The target is Dscam2, a Down syndrome cell adhesion molecule-like protein from a paraneopteran insect, and the sequence used here may cover a single domain.

Target sequence: MCAGASYDSQGPTFTVEPPPRVDLTNEGGAGVECSGRGNPAPRVEWHQGGGLGGLGQGEAGAGVRTVPGVRHLLDNGSLVFPPFQAAAFRQDIHWGVYRCVLSNSVGVVVSRDVAVRAGELPKAQGDMS

The site centers on a valine-rich strand, Gly107 to Val110, with Val106 leading into it and Ser111 and Arg112 following. It also takes in the stretch from Ser9 to Phe14, the acidic Glu17, and the region from Leu55 to Glu59. All structures and binding outcomes described here come from computation, and none has been measured.

The binder is a 63-residue minibinder. Starting sequence: GPPIPVGPLSKKSSVEDALAELRKDFDVDEYEVDEKKGTVAFAIRYKDGDKSLRYVKVKLPPQ

Backbone model:
Amino acid sequence: MCAGASYDSQGPTFTVEPPPRVDLTNEGGAGVECSGRGNPAPRVEWHQGGGLGGLGQGEAGAGVRTVPGVRHLLDNGSLVFPPFQAAAFRQDIHWGVYRCVLSNSVGVVVSRDVAVRAGELPKAQGDMS
Amino acid sequence: GPPIPVGPLSKKSSVEDALAELRKDFDVDEYEVDEKKGTVAFAIRYKDGDKSLRYVKVKLPPQ
């Protein structure tokens, strides 16, 4: 009888790890699945590069949030970019690097970088800061 | 689908134990210990297949 210890605790591992690249179009959008297992069952969050600073540290406390009509974080951990009119393009959302983060009381695992790119934009990439 | 890292996220008593387990399937590019939080974070790549960088952080169990 070990007081306070979890039996069979297991850090997170990916069941579905996001791909390294997700192409989306304004007419079709895209969905990106992320899921994993662990004991306790892990929380799924998404984080965006450039806005988080360091990685693998404990300071990335909050993930991205739903922006209605633009970027939806589903309860199952998927990140969905619905179709959008061209004028509603958001470079800070539709063109960037995302990462899926699984966490539980045992630990954290961070997916490969996921390059989310709107359309086929061989020329465009005006970044702003 | 592709193999999913199980990692050394079962209960490990030391960084060395976690490294030994990770190195079965991954190259460990670097790691950082946070002594204040009692955690260690690893930057890893699969030895074979997709060499994209991934990160794993493990809390060491209390003694």

In the starting model, the binder's third strand pairs with the target: the backbones of binder Tyr55, Lys57 and Lys59 hydrogen-bond to those of target Val110, Val108 and Val106, respectively. Binder Asp50 and Arg54 form salt bridges with target Arg112 and Glu17, and binder Ile4 rests on target Phe14. Each round makes one substitution in the working design, the best binder so far, and is judged against it.

## Round 1: position 54

Arg54→Trp, on the binder's third strand, is computed to be strongly unfavorable. The arginine lies against target Glu17 and Arg112, forming a salt bridge with the first despite the like charge of the second. With tryptophan, the binder cannot be placed with confidence. A rigid, neutral ring is probably a poor replacement for a flexible side chain that pairs with glutamate. The starting sequence remains the working design.

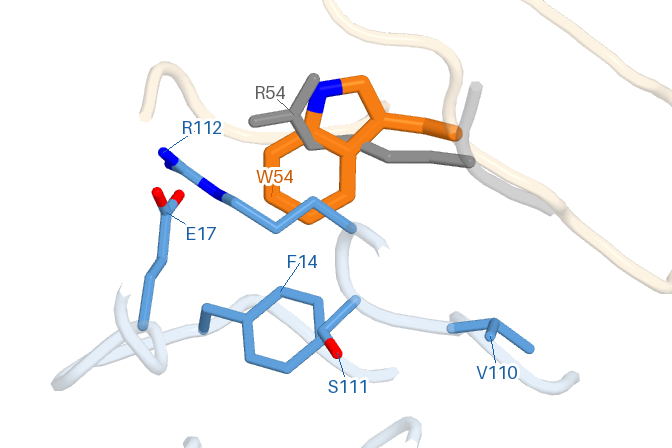
Binder Arg54→Trp near target Glu17, Ser111 and Arg112, with the old side chain in gray, the new one in orange and target residues in blue. In every panel, a dashed line is a polar contact in that particular model; the text follows the consensus of the predictions, so the two can differ.

## Round 2: position 59

Lys59→Leu, farther along the same strand, is also computed to be strongly unfavorable, and is dropped. Leucine keeps the backbone hydrogen bond to target Val106, but the binder shifts on the target. That bond does not explain the loss, though the result shows that a side chain can matter even where the contact runs through the backbone.

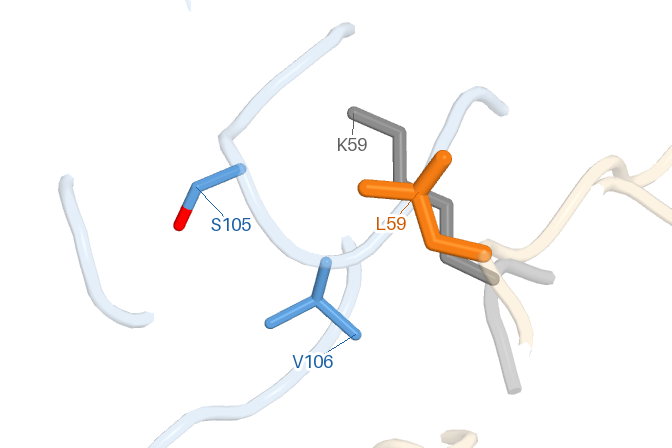
Binder Lys59→Leu beside target Ser105 and Val106.

## Round 3: position 48

In a binder loop, Asp48→Lys is computed to be strongly favorable. Neither residue holds a steady contact with the target. The gain appears elsewhere, as binder Val6 comes to rest on target Gly107. Reversing the charge may alter the loop's conformation or the binder's overall electrostatics, but the contacts leave the cause open. Lys48 enters the working design.

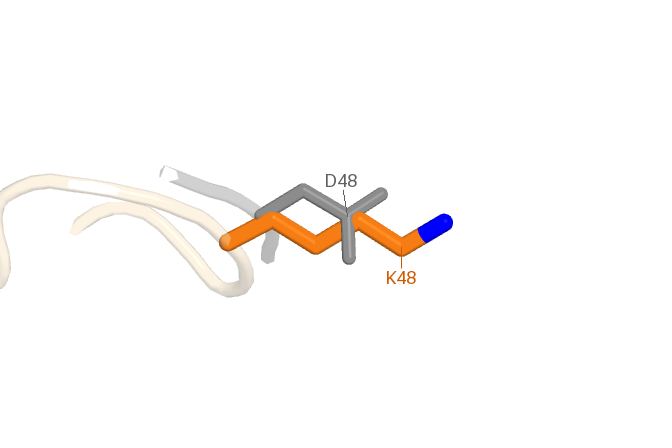
Binder Asp48→Lys, with no target residue near enough to be drawn.

## Round 4: position 56

Val56→Ile, in the binder's third strand, is computed to be unfavorable. Valine only grazes target Val108 and Val109, whereas isoleucine packs against Val109. Added hydrophobic contact often helps, but here the extra carbon may crowd the paired strands. Val56 stays.

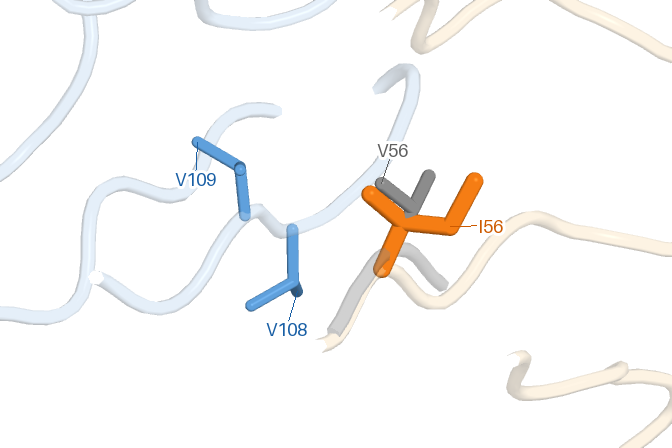
Binder Val56→Ile next to target Val108 and Val109.

## Round 5: position 43

On the binder's second strand, Ala43→Leu is computed to be about neutral. Alanine just brushes target Leu55, while leucine settles against both Gly54 and Leu55. Binder Leu53 also picks up target Leu52, and binder Tyr55 reaches target Gly58 and Glu59. Meanwhile, binder Arg54 stops packing against target Glu17. The position has room for a larger side chain, but the added contacts bring no predicted benefit, and Ala43 is retained.

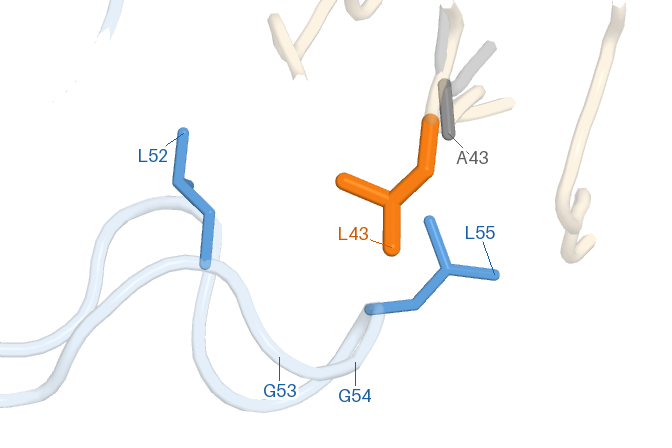
Binder Ala43→Leu facing the target stretch from Leu52 to Leu55.

## Round 6: position 55

Tyr55→His, in the binder's third strand, is computed to be favorable. Tyrosine packs against target Leu55 and Val110 and makes a backbone hydrogen bond to Val110. Histidine keeps both interactions with Val110 and gives up Leu55. Next door, binder Arg54 trades its packing on target Glu17 for packing on Ser111, while keeping the salt bridge. The smaller ring may let this end of the strand seat more comfortably. His55 joins Lys48 in the working design.

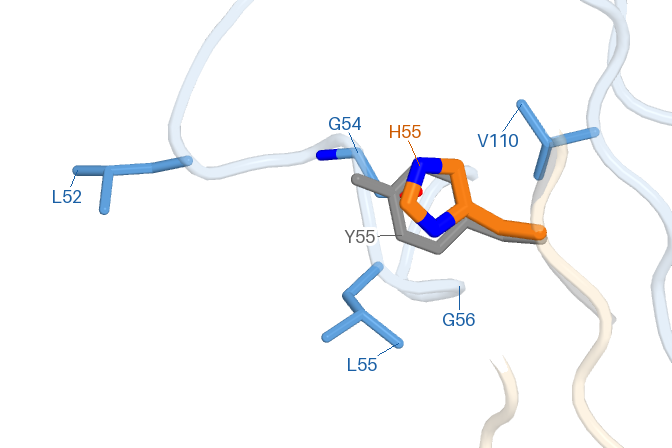
Binder Tyr55→His near target Leu52, Leu55 and Val110.

## Round 7: position 50

The binder loop substitution Asp50→Tyr is computed to be strongly unfavorable. Aspartate forms a salt bridge with target Arg112, and with tyrosine no reliable binding arrangement emerges. An aromatic ring can stack on arginine, but it cannot supply the opposite charge, which is probably what this position needs. Asp50 is kept.

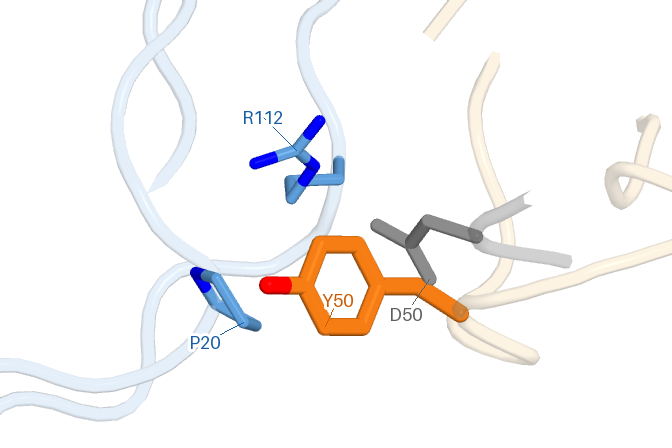
Binder Asp50→Tyr with target Pro20 and Arg112.

## Round 8: position 54

Arg54→Ala is computed to be strongly unfavorable. In the working design, this binder arginine pairs with target Glu17 and lies along Ser111 and Arg112. Alanine has neither the charge nor the reach for that, and the modelled complex becomes uncertain. Since a small residue fares as poorly as tryptophan, excess bulk alone is unlikely to explain round 1. Arg54 stays.

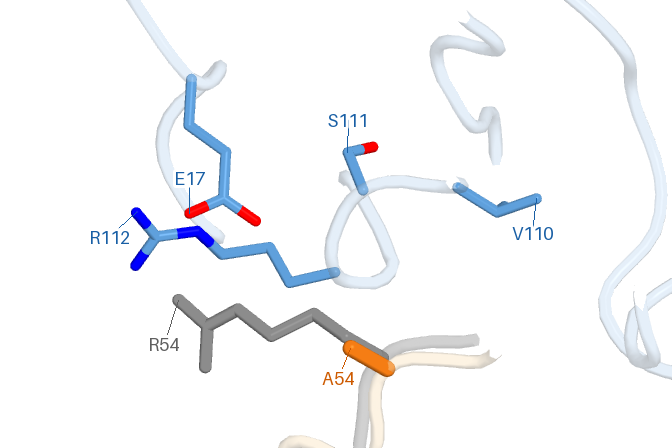
Binder Arg54→Ala, laid onto the working design's pose, near target Glu17, Ser111 and Arg112.

## Round 9: position 54

At the same position, Arg54→Gln is likewise computed to be strongly unfavorable and is set aside. The binder again has no dependable placement. Glutamine is polar and can donate hydrogen bonds, but it is shorter than arginine and uncharged. Polarity alone seems insufficient to replace the salt bridge to target Glu17.

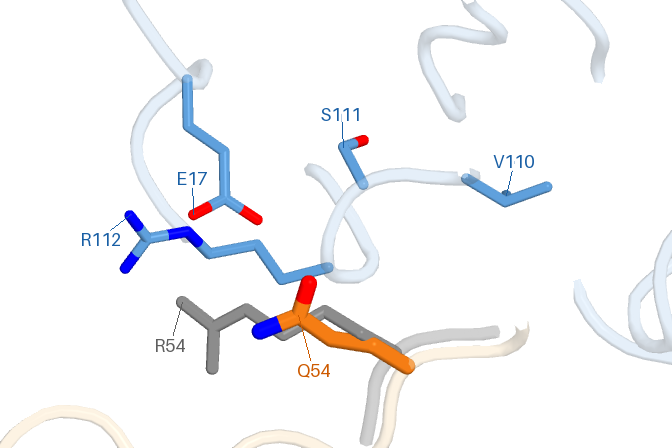
Binder Arg54→Gln, overlaid on the working design's pose, with target Glu17, Ser111 and Arg112.

## Round 10: position 50

Asp50→Phe is computed to be strongly unfavorable. Like tyrosine, phenylalanine removes the binder's salt bridge to target Arg112 and leaves the binding mode unresolved. The two rings fare alike with or without a hydroxyl, which points to the missing carboxylate or the added bulk. The working design is unchanged.

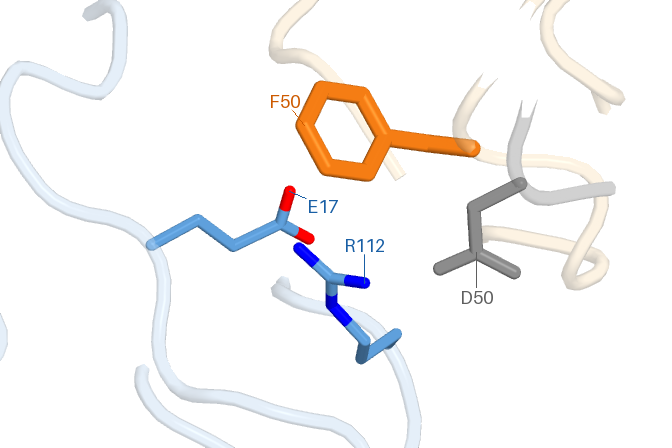
Binder Asp50→Phe, placed on the working design's pose, near target Glu17 and Arg112.

## Round 11: position 4

In the binder's N-terminal loop, Ile4→Pro is computed to be strongly unfavorable. In the working design, Ile4 packs against target Val109 and its backbone hydrogen-bonds to target Thr13. Proline holds no lasting contact. Binder Val6 also lifts away from target Gly11, Pro12 and Gly107, while binder His55 gains a contact with target Leu52. Proline restricts the backbone and lacks isoleucine's branched hydrophobic reach, and either could loosen the segment. Ile4 is retained.

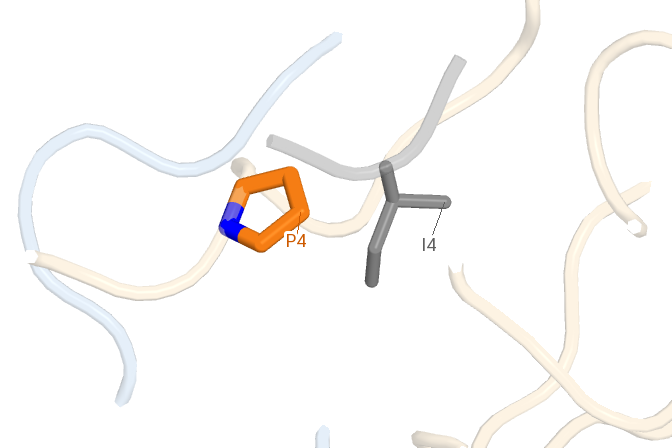
Binder Ile4→Pro, with the old binder laid onto the new pose and no target residue within drawing range.

## Round 12: position 6

Two residues along, Val6→Ala is computed to be strongly unfavorable. The binder's valine nestles among target Gly11, Pro12, Gly107 and Val109 and makes a backbone hydrogen bond to Gly11. Alanine keeps only the packing on Gly11. Binder Ile4 loses its bond to target Thr13, and binder Arg54 moves its packing from target Ser111 back to Glu17. Valine's two methyl groups appear to fill a hollow and help hold the neighboring backbone in place, so Val6 stays.

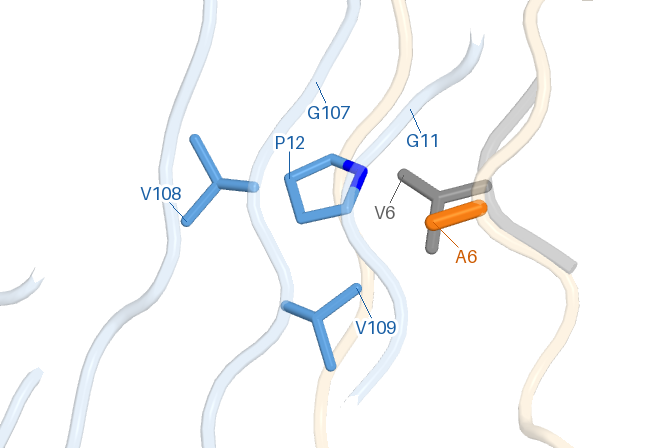
Binder Val6→Ala among target Gly11, Pro12, Gly107 and Val109.

## Round 13: position 53

Leu53→Ala, just before the binder's third strand, is computed to make little difference. Both residues only skim target Ser111 and Arg112. Binder Lys57 loses its packing on target Val108, with no evident cost. The leucine side chain seems to contribute little to the interface, but trimming it offers no predicted advantage, so it remains.

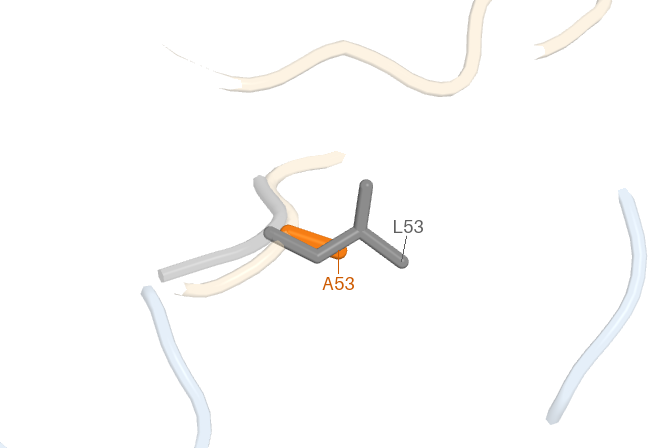
Binder Leu53→Ala, with no target residue close enough to show.

## Round 14: position 4

Ile4→Asn is computed to be strongly unfavorable and is discarded. Asparagine keeps neither the bond to target Thr13 nor the packing on Val109, and the binder changes position. Binder Val6 loses its hold on target Gly11 and Pro12, and binder Pro8 lies against them instead, as though the loop has slipped. Asparagine lacks proline's backbone restriction, so the likelier shared cause is the loss of isoleucine's hydrophobic side chain.

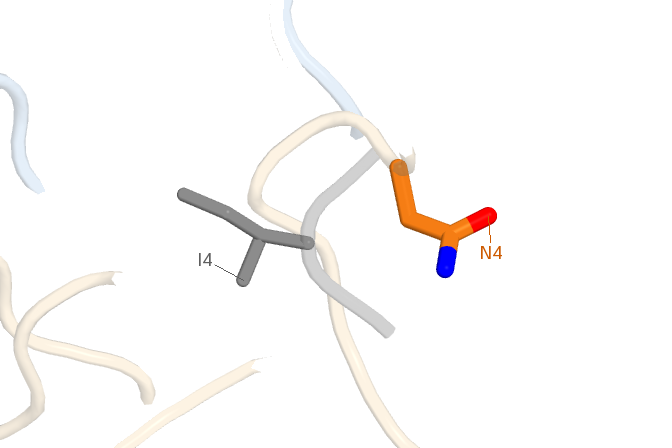
Binder Ile4→Asn, with the old binder overlaid on the new pose and no target residue near enough to appear.

## Round 15: position 50

Asp50→Lys is computed to be strongly unfavorable. A positive charge replaces the partner of target Arg112, and the lysine finds no steady contact. The binder shifts, and its N-terminal loop suffers too: Ile4 and Val6 lose their hydrogen bonds to target Thr13 and Gly11, and Pro8 leaves target Val106. All three replacements at position 50 remove the negative charge, the simplest explanation for their outcomes. The same reversal was favorable at position 48, where there was no salt bridge to the target to break. Asp50 stays.

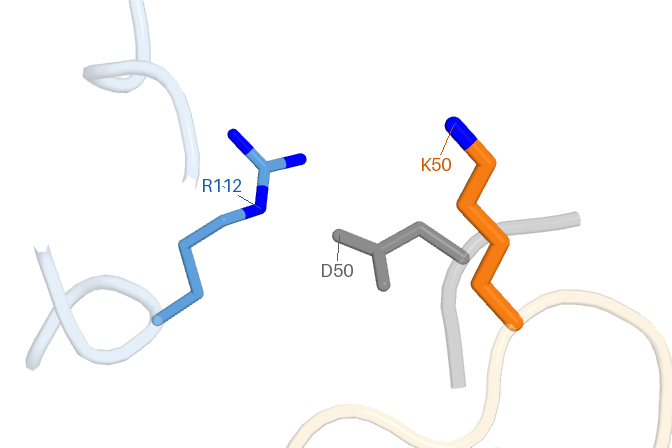
Binder Asp50→Lys with target Arg112.

## Round 16: position 54

Arg54→Tyr is computed to be unfavorable, though less severely than the other substitutions at this position. Tyrosine packs against target Glu17, Ser111 and Arg112 and hydrogen-bonds to both Glu17 and Arg112. The salt bridge is gone, however, and binder Ile4 loses its bond to target Thr13. A long side chain tipped with a hydroxyl seems to recover part of arginine's role, which tryptophan, alanine and glutamine do not. Arg54 is kept.

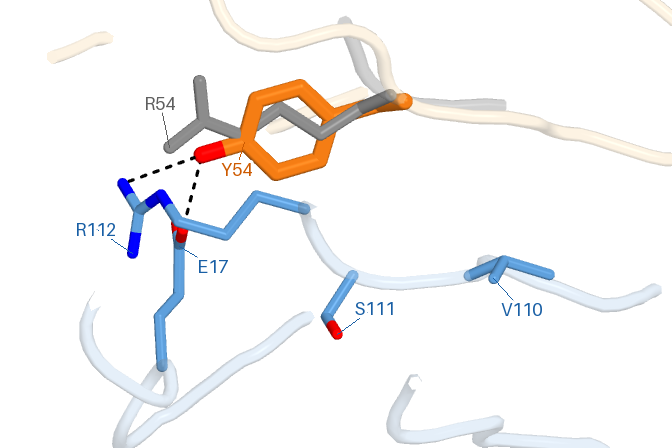
Binder Arg54→Tyr near target Glu17, Val110, Ser111 and Arg112.

## The resulting design

The best design overall carries Asp48→Lys + Tyr55→His. It is computed to be much more favorable than the start, and its interface is predicted with confidence.

Final sequence: GPPIPVGPLSKKSSVEDALAELRKDFDVDEYEVDEKKGTVAFAIRYKKGDKSLRHVKVKLPPQ

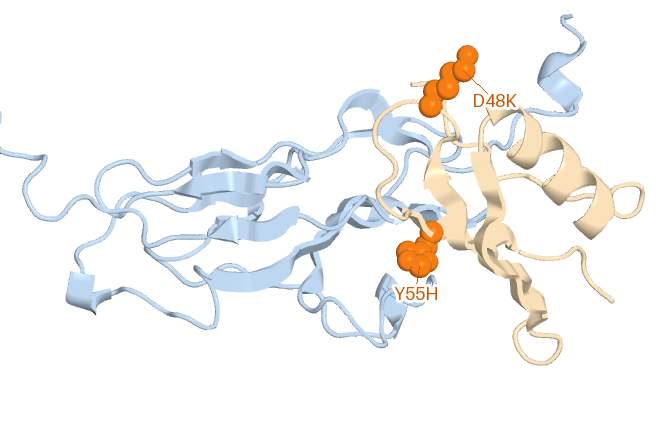
The whole final complex, with the target in pale blue, the binder in pale orange, and the changed binder side chains, Lys48 and His55, as orange spheres.

## What the predictions favor

The predictions favor a binder that pairs a strand with the target and is anchored on both sides of it. Binder His55, Lys57 and Lys59 supply the backbone bonds to target Val110, Val108 and Val106. Histidine is preferred to tyrosine at position 55, valine to isoleucine at 56, and lysine to leucine at 59. Binder Lys57 also forms a salt bridge with target Glu59 and a hydrogen bond to the backbone of target Gly56, while binder Glu30 and Ala41 rest on target Leu55, though none of these three positions was varied.

One anchor is charged: an acidic residue at binder position 50 for target Arg112, and arginine at 54 for target Glu17. The other is hydrophobic: branched side chains at binder positions 4 and 6, covering target Val109 and the hollow by Gly11, Pro12 and Gly107. Lys48 is worth keeping, although its predicted benefit appears indirect, and binder positions 43 and 53 tolerate the changes tried.

The predictions argue against removing either anchoring charge, placing proline or asparagine at position 4, or shrinking Val6. They also caution against adding bulk simply to make more contact, since the larger side chains at binder positions 43 and 56 touch more of the target without improving computed binding.